# Designing a minibinder against a Clostridium 2'-5' RNA ligase family protein

An aspartate lies in a strand of this target, a 2'-5' RNA ligase family protein from Clostridium, with an unusual set of neighbors for a charged residue: an alanine, a leucine, a tyrosine and a histidine. What should a binder place against such a mixed surface? We explore this pocket and its surroundings with a 70-residue minibinder. Every structure and binding effect here, however believable, is computed and not measured.

Target sequence: MYAVDLFLDEKSSEYIKSIWRELSKNKIGSGLDNVKLLEPHITLAIYDEINNLDDFINRLRDFSKGLKSMKSRFDILGSFPTTGTCLISPMITEEILSMHRDFYKVMKDYDYSAREFYKPERWNPHCSLASGLSLEELKKVLDYALNVFVPFEGAFYGIGLYDLKTDKLGKVIKSKRLF

Starting binder: VVDIDGYRVEEVYVDDDGTAWALSIDSDDEDEVSLRVLTPEELAEVRAAGAEVHDDESELRAVMAALAHI

Structure prediction before any mutation:
């Protein structure tokens, strides 16, 4: 399984990481801070398989070279109740939507395994503050976040590819950055 | 910091079944993080090195979700 991530500018990333650290310190949604190699991101796509990884990486490298910095305001605090996720979301600009559609045009040969909720017209761009929460844990994280979250102007500037390996039960047990 | 078979152990979690899981970075590939089951001998080595072990399955669940990039 593979994830394609859009990264935020350094200042925005450090602010989000500070929230991750406070959640861990207060034991109210720890996990993201514990994964030291995890950077704040918005997932562009998830692929269950990629049959020509070298070609995919070459296309991704070329797409990344053409990727311009995109600014957006992060002023939405929310949740996905079904996954127990507390999240922040950017203002959805035409520039962000156009970039996302262009990515899927470049990668159209790999759509056979692309997960539906990341595709154009179905995508809810978000950056996680905590995930995998029970209902009670989610309520506590949301309560905390409502008291401390300050909307900010951020920028997107980098893209990454991760190889995510699962066990026999479908749990992700390994993450390796390929790009 | 404890190194087991070329992996730097960052955190250890014990689930409700008593299975110990190590969140580790590959010593030869710092772009690779993994969550793997420890043997009883490996867990004893981690404890003897003074590493903190988290006995809360909710923390393990959150780490697994974090690795999934969802």
């Amino acid at each position: 399984m593979y994830a394609v991530d859009l990264f935020l500018d350094e200042k925005s990333s450090e602010y989000i990481k500070s929230i991750w650290r406070e959640l861990s310190k207060n034991k109210i949604g720890s996990g993201l801070d514990n994964v030291k190699l995890l950077e704040p991101h918005i997932t562009l796509a998830i692929y269950d398989e990629i049959n020509n990884l070298d070609d995919f990486i070459n296309r991704l490298r070329d797409f990344s070279k053409g990727l311009k910095s995109m600014k957006s305001r992060f002023d939405i605090l929310g949740s996905f109740p079904t996954t127990g996720t507390c999240l922040i979301s950017p203002m959805i600009t035409e520039e962000i939507l156009s970039m996302h559609r262009d990515f899927y045009k470049v990668m159209k040969d790999y759509d056979y395994s692309a997960r539906e909720f990341y595709k154009p017209e179905r995508w809810n761009p978000h950056c996680s503050l905590a995930s995998g929460l029970s209902l009670e844990e989610l309520k506590k994280v949301l309560d905390y976040a409502l008291n401390v979250f300050v909307p900010f102007e951020g920028a997107f500037y980098g893209i990454g590819l991760y190889d995510l390996k699962t066990d026999k039960l479908g749990k992700v047990i390994k993450s390796k950055r390929l790009f | 910091v404890v190194d087991i078979d070329g992996y730097r152990v960052e955190e250890v979690y014990v689930d409700d079944d008593g299975t110990a899981w190590a969140l580790s970075i590959d010593s030869d590939d710092e772009d690779e993080v993994s969550l793997r089951v420890l043997t009883p001998e490996e867990l004893a080595e981690v404890r003897a090195a003074g590493a903190e072990v988290h006995d809360d399955e909710s923390e393990l669940r959150a780490v697994m979700a974090a690795l999934a990039h969802i």

The aspartate is the target's D5, and the binder's H69 hydrogen-bonds to it. The binder's strand 4 pairs with the target strand around I173 and S175, while its helix 2 lies along the target loops holding G31 and S131. Each trial mutates the working design, the best one found up to that point.

## The D5 pocket and its surroundings

Trial 1. What does I25F/D31W/H69L do, changing strand 3, a loop and the tail?

Result: Predicted binding is greatly reduced, and the binder can no longer be placed reliably. I25 lay against the target's L37, D31 made a backbone hydrogen bond with its R177, and H69 occupied the pocket. Leucine cannot hydrogen-bond to D5, but either new aromatic ring may share the blame.

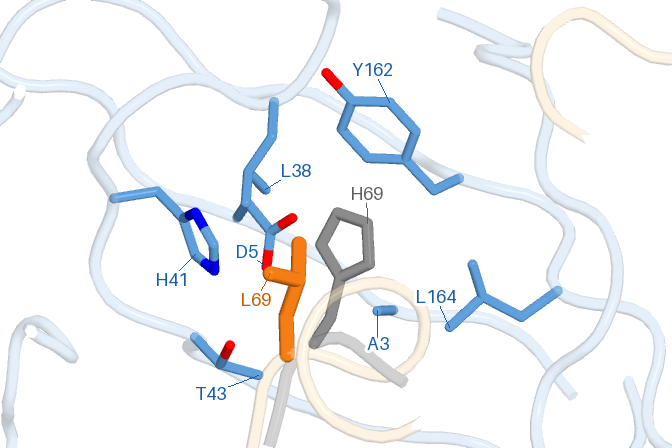
H69L near the target's D5, H41 and L164, with the old side chain gray, the new one orange and target residues blue. The close-ups each come from a single predicted structure, whose polar contacts are dashed; some don't hold up in repeat predictions, and the text doesn't count them.

Trial 2. How does L23W/R61E/A66S fare, with mutations in strand 3 and helix 2?

Result: It is predicted to be severely damaging, with no dependable model of the complex. L23 and A66 touched the target's hydrophobic V35 and L32. R61 formed a salt bridge with its E137 and bonded to its G132 backbone. Glutamate facing E137 could turn attraction into repulsion, though this is not tested alone.

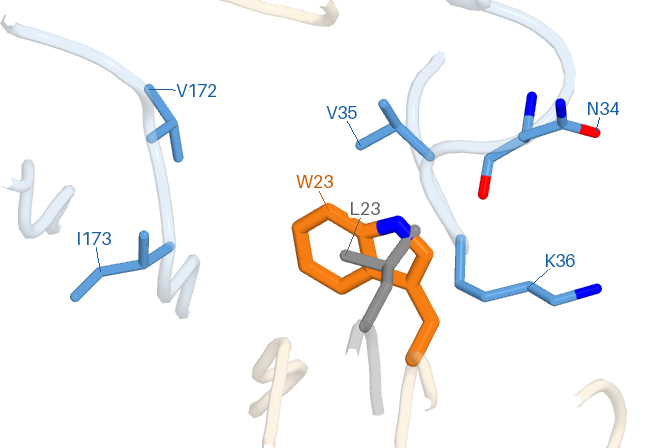
L23W beside the target's N34, V35 and K36.

Trial 3. What if H69G removes the tail's histidine side chain?

Result: The variant is predicted to bind more weakly. Glycine makes backbone hydrogen bonds to the target's H41 and T43, but gives up the bond to D5 and the ring's contacts with A3, H41, Y162 and L164. The pocket apparently rewards a side chain that reaches inside.

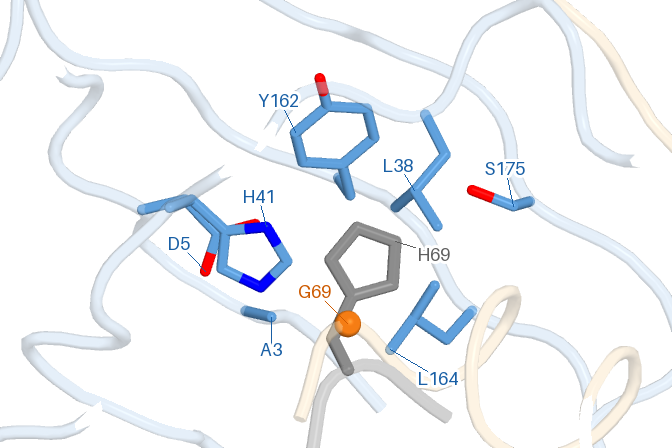
H69G with the target's A3, D5, H41, Y162 and L164.

Trial 4. And what about H69N, which supplies a small polar side chain?

Result: Predicted binding is reduced. Asparagine bonds to the target's S131 and, through its backbone, to H41, but it misses D5 and the hydrophobic lining. Polarity alone seems insufficient, so the working design keeps histidine.

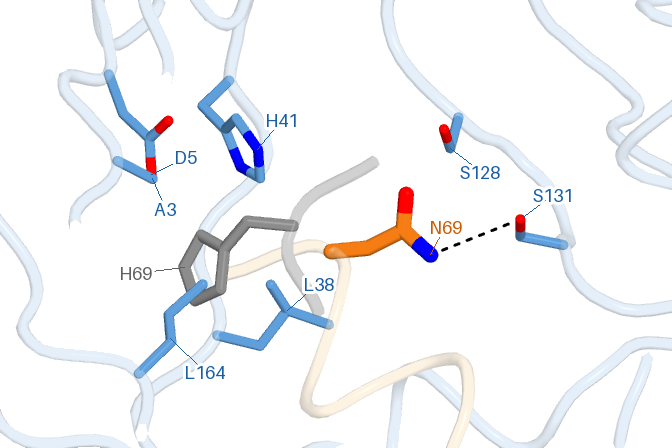
H69N among the target's D5, H41, S131 and L164.

## The strand edge and helix 2

Trial 5. What comes of E30M/E32K/S34E/A62Q, spanning a loop, strand 4 and helix 2?

Result: The set is predicted to be damaging. Position 30 only grazes the target's L37 either way. E34 gains a salt bridge with the target's K174, and Q62 reaches its S30 backbone and L133. However, K32 loses contact with K174 and puts a positive charge beside K176, while V63 leaves the target's G31 and H69 loses its bond to T43. New contacts do not guarantee a better design.

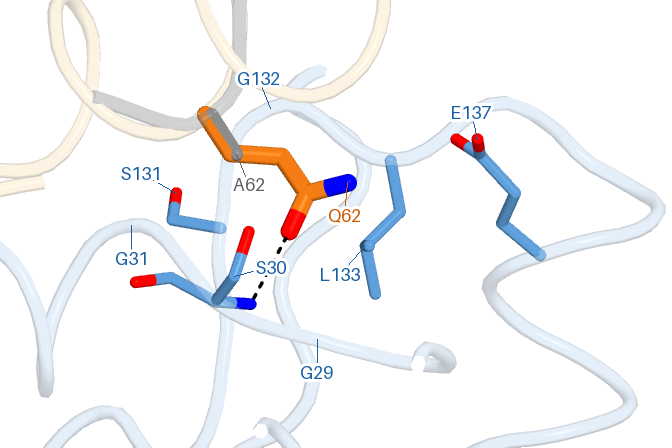
A62Q near the target's S30, G31 and L133.

Trial 6. How does the binder take L23F/A65P, in strand 3 and helix 2?

Result: It is predicted to bind far more weakly, and its position becomes uncertain. L23 rested on the target's V35, and A65 on its S131. Proline lacks the backbone NH that a helix relies on, and phenylalanine may crowd V35. Either could be responsible.

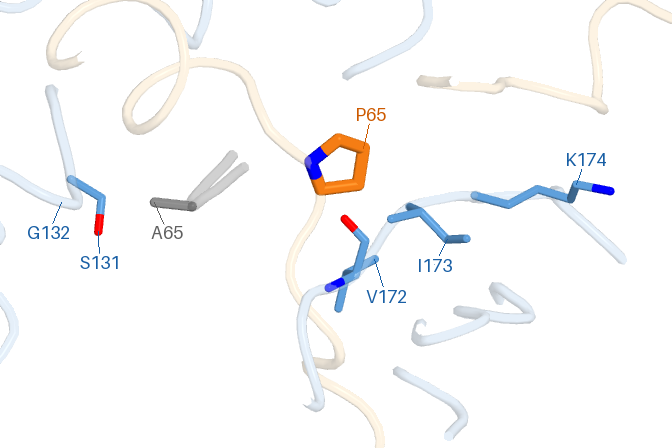
A65P laid onto the earlier design's pose, near the target's S131 and G132.

Trial 7. What happens when S34A/M64A/H69G shortens side chains in strand 4, helix 2 and the tail?

Result: Predicted binding is sharply reduced, leaving no trustworthy complex. S34 and M64 touched the target's K174 and K171. H69G alone cost less, which suggests that trimming one or both of these adds to the cost of emptying the pocket.

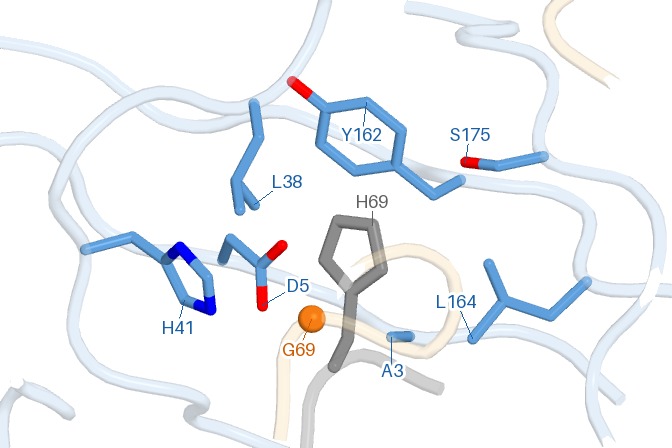
H69G facing the target's D5, H41 and L164.

## The tail and the residues flanking it

Trial 8. What does A68L/H69R/I70E do to the binder's C-terminal end?

Result: It is predicted to be advantageous, and this becomes the working design. R69 forms a salt bridge with the target's D5 where histidine had a hydrogen bond, and still touches A3, H41 and L164. L68 reaches the target's M1 and I173, where alanine met V172. The backbone bond at position 70 moves from the target's H126 to S131.

Arginine's long stem and charged tip plausibly suit this pocket, although the gain belongs to the mutations together.

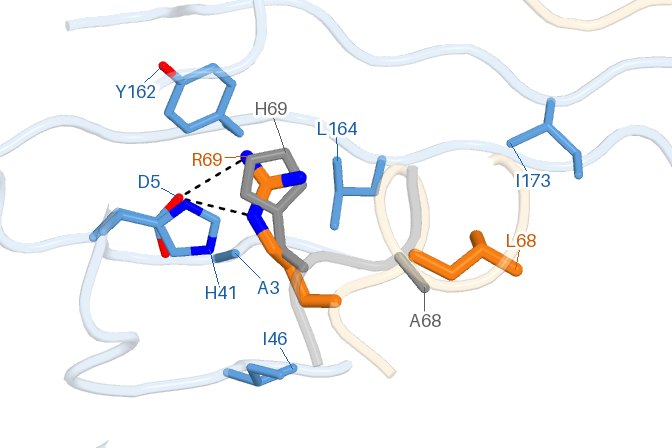
H69R and A68L with the target's D5, H41, L164 and I173.

Trial 9. What about S58E/M64W/A65G/R69M, along helix 2 and the tail?

Result: The variant is predicted to bind much more weakly, with no reliable placement. Methionine cannot replace R69's salt bridge to D5. Tryptophan adds bulk where M64 now meets the target's I173, glycine may loosen the helix beside its S131, and position 58 brings an acid near its E137. These possible costs cannot be separated.

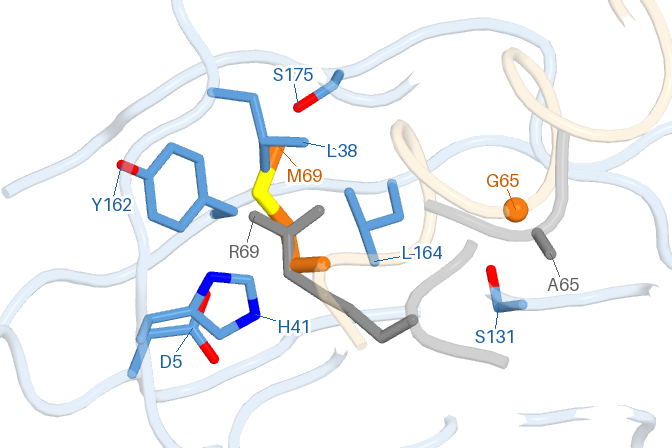
R69M and A65G with the target's D5, H41, S131 and L164.

Trial 10. What does L35W do alone, in the middle of strand 4?

Result: It is predicted to be strongly damaging. Tryptophan keeps leucine's backbone bond and contact with the target's I173, and also touches V172. Further along, however, the binder's V37 loses its backbone bond to the target's K171, and R36 leaves V172. The large ring probably disturbs the strand pairing.

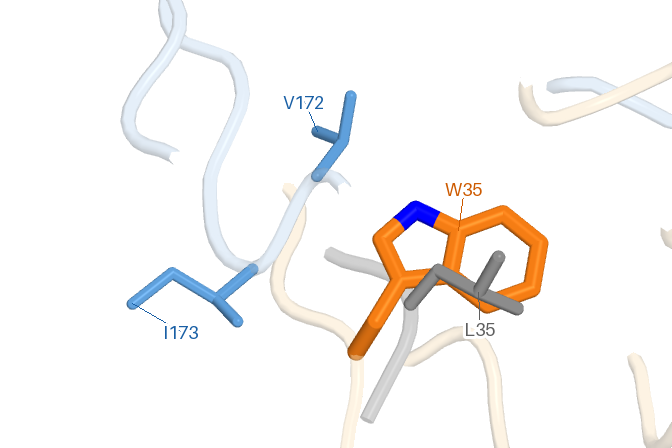
L35W against the target's V172 and I173.

Trial 11. How about V37I/A66T/E70Q, in strand 4, helix 2 and the tail?

Result: Predicted binding is greatly reduced, and the modelled arrangement is unreliable. V37 paired with the target's K171, A66 just brushed its L32 and L38, and E70 bonded to its S131 through the backbone. Threonine is a poorer helix former than alanine, but these contacts do not explain so large a loss.

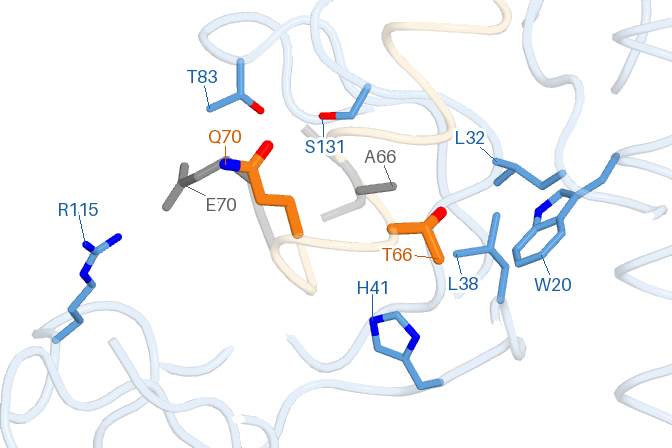
E70Q and A66T near the target's L32, L38 and S131.

Trial 12. What follows from the charge changes of E32K/A65D, in strand 4 and helix 2?

Result: The pair is predicted to be highly damaging, and no convincing complex emerges. E32 lay against the target's K176, which could repel a lysine. A65 sat against its S131, where a charged group may fit poorly. Neither mutation is isolated.

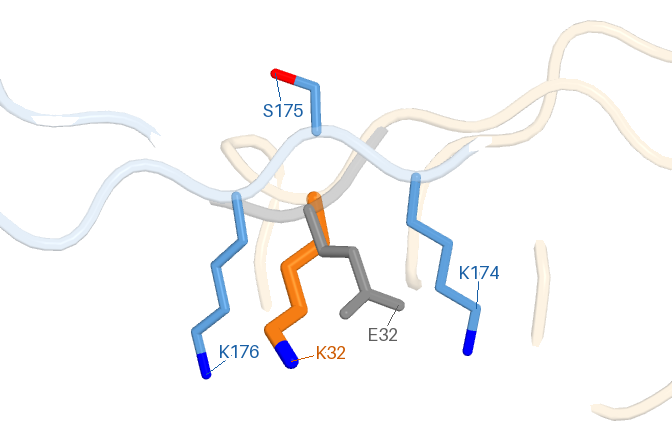
E32K laid onto the earlier design's pose, beside the target's K174, S175 and K176.

## The rim and the paired strands

Trial 13. What does D31N/S58A do, in the loop before strand 4 and in helix 2?

Result: The variant is predicted to bind more tightly and becomes the working design. N31 keeps the backbone bond with the target's R177, and position 58 remains at the fringe of its G29 and E137. The new contacts arise elsewhere: the binder's Y7, E10 and E59 engage the target's K174, K36 and S24, respectively. Any benefit may be indirect, perhaps from alanine steadying the helix.

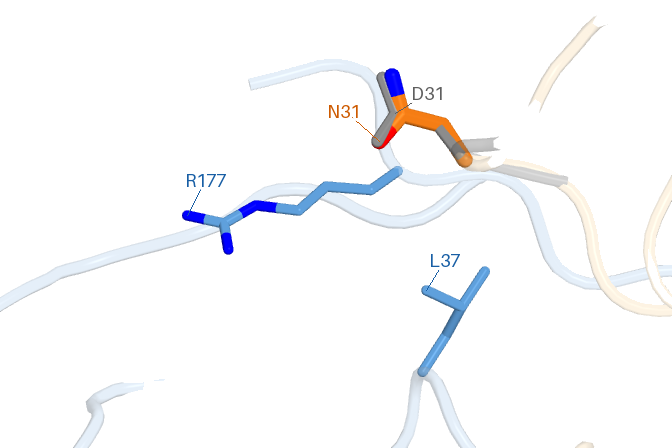
D31N beside the target's L37 and R177.

Trial 14. How does L35Y/A65S/L68Q fare, adding polar groups to strand 4 and helix 2?

Result: Predicted binding is severely reduced, with the binder's placement in doubt. L35 and L68 both lay against the target's I173, and A65 against its S131. Polar groups may suit the surface of I173 poorly, and tyrosine recalls the bulk of L35W, though no single cause is established.

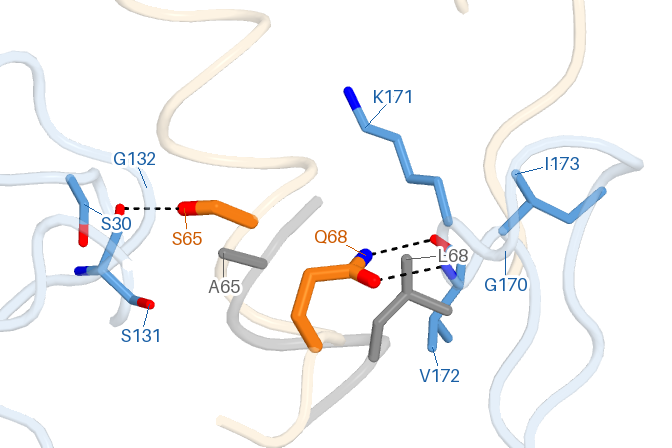
L68Q and A65S near the target's S131, V172 and I173.

Trial 15. What if E11R reverses a charge in strand 2?

Result: Predicted binding is improved, and the working design takes R11. Arginine touches the target's N34 just as glutamate did, while the binder's Y13 loses its hydrogen bond to that residue. The gain belongs to this one mutation, yet the contacts do not reveal why.

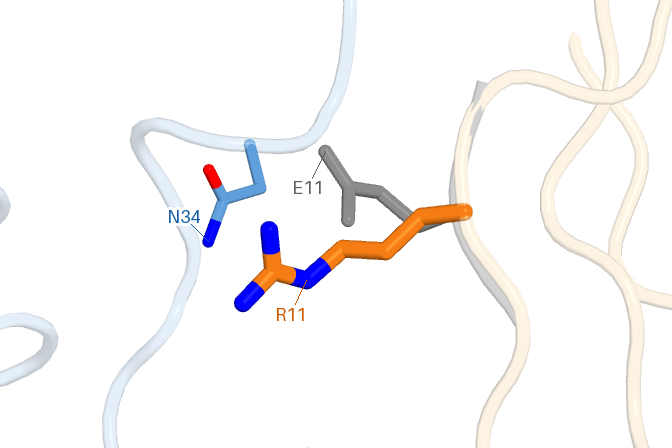
E11R next to the target's N34.

Trial 16. What does shortening a strand 3 side chain with I25A do?

Result: It is predicted to be tolerated, with little change either way. Isoleucine touched the target's K36, whereas alanine makes no lasting contact, so that touch appears dispensable. With nothing gained, I25 stays.

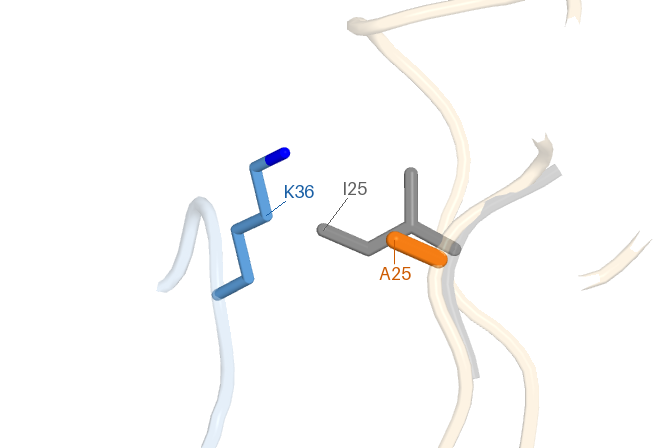
I25A near the target's K36.

Trial 17. What comes of E10Q/E59A/A62N/V63I, in strand 2 and helix 2?

Result: The set is predicted to be advantageous and is carried into the working design. Where A62 only touched the target's S30, N62 hydrogen-bonds to the backbone of G29, S30 and S131 and contacts L32 and A130. I63 keeps valine's contacts with the target's G31 and V35. A59 still meets S30 but gives up G31 and the bond to N34, which the binder's R11 now supplies. Q10 loses a faint contact with K36.

Asparagine's compact amide is an appealing explanation, but it arrives with the other mutations.

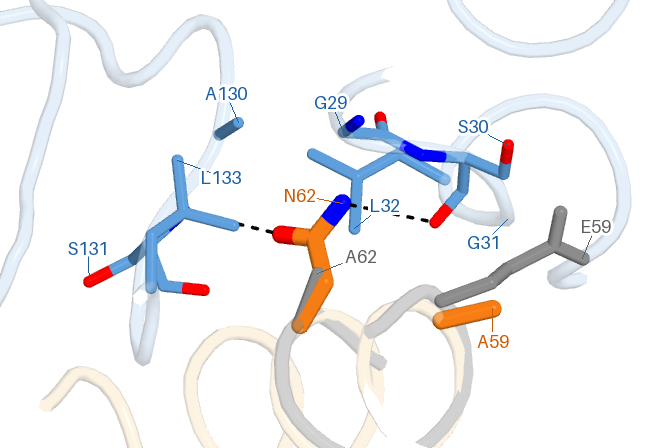
A62N and E59A with the target's G29, S30, L32, A130 and S131.

Trial 18. What happens when R36M removes a charge from strand 4?

Result: Predicted binding is essentially unchanged. Methionine lies on the target's V172 as arginine did, although the binder's S34 loses touch with K174. The nonpolar length of the side chain seems to matter more than its charge. The working design keeps R36.

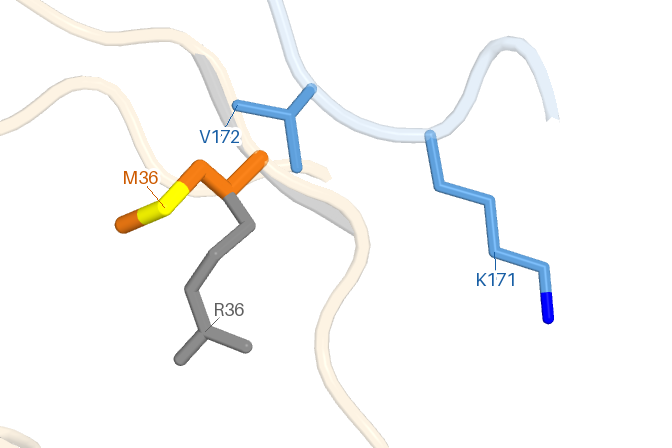
R36M beside the target's K171 and V172.

## What the target wants

The best design overall comes from trial 17 and carries E10Q/E11R/D31N/S58A/E59A/A62N/V63I/A68L/H69R/I70E. It is predicted to bind much more tightly than the starting binder, with a confidently modelled interface.

Final binder: VVDIDGYRVQRVYVDDDGTAWALSIDSDDENEVSLRVLTPEELAEVRAAGAEVHDDEAALRNIMAALLRE

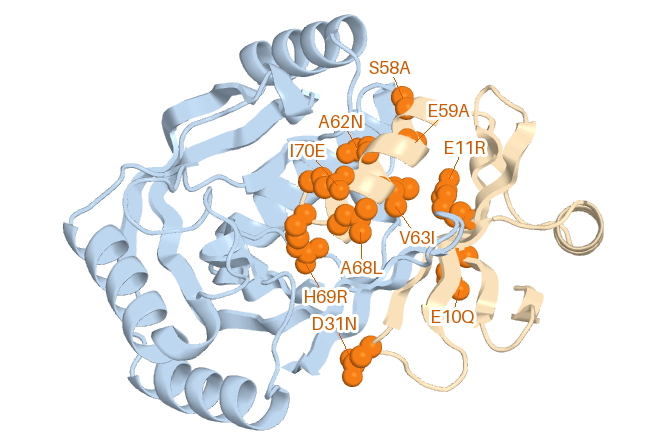
The final complex, with the target pale blue, the binder pale orange and side chains that differ from the start shown as orange spheres.

The predictions favor a binder that fills the pocket at position 69 with a side chain able to bond to the target's D5 while touching H41 and L164. Histidine and arginine both do so, whereas glycine and asparagine fall short. They also favor unbroken backbone pairing from the binder's N31, V33, L35 and V37 to the target's R177, S175, I173 and K171, with leucine in preference to tryptophan at 35.

Along helix 2, the favored design sets hydrophobic M64, L67 and L68 against the target's I173, R61 against E137, a small A65 against S131, and the amide of N62 among the loop backbones. Most of these choices were tested only in groups. Arginine at 11 is favored on its own, while 25 accepts alanine and 36 accepts methionine.

The predictions argue most directly against bulk at 35 and short side chains at 69. More tentatively, they argue against aromatic rings at 23, replacing the alanine at 65, and placing like charges opposite the target's E137 or K176.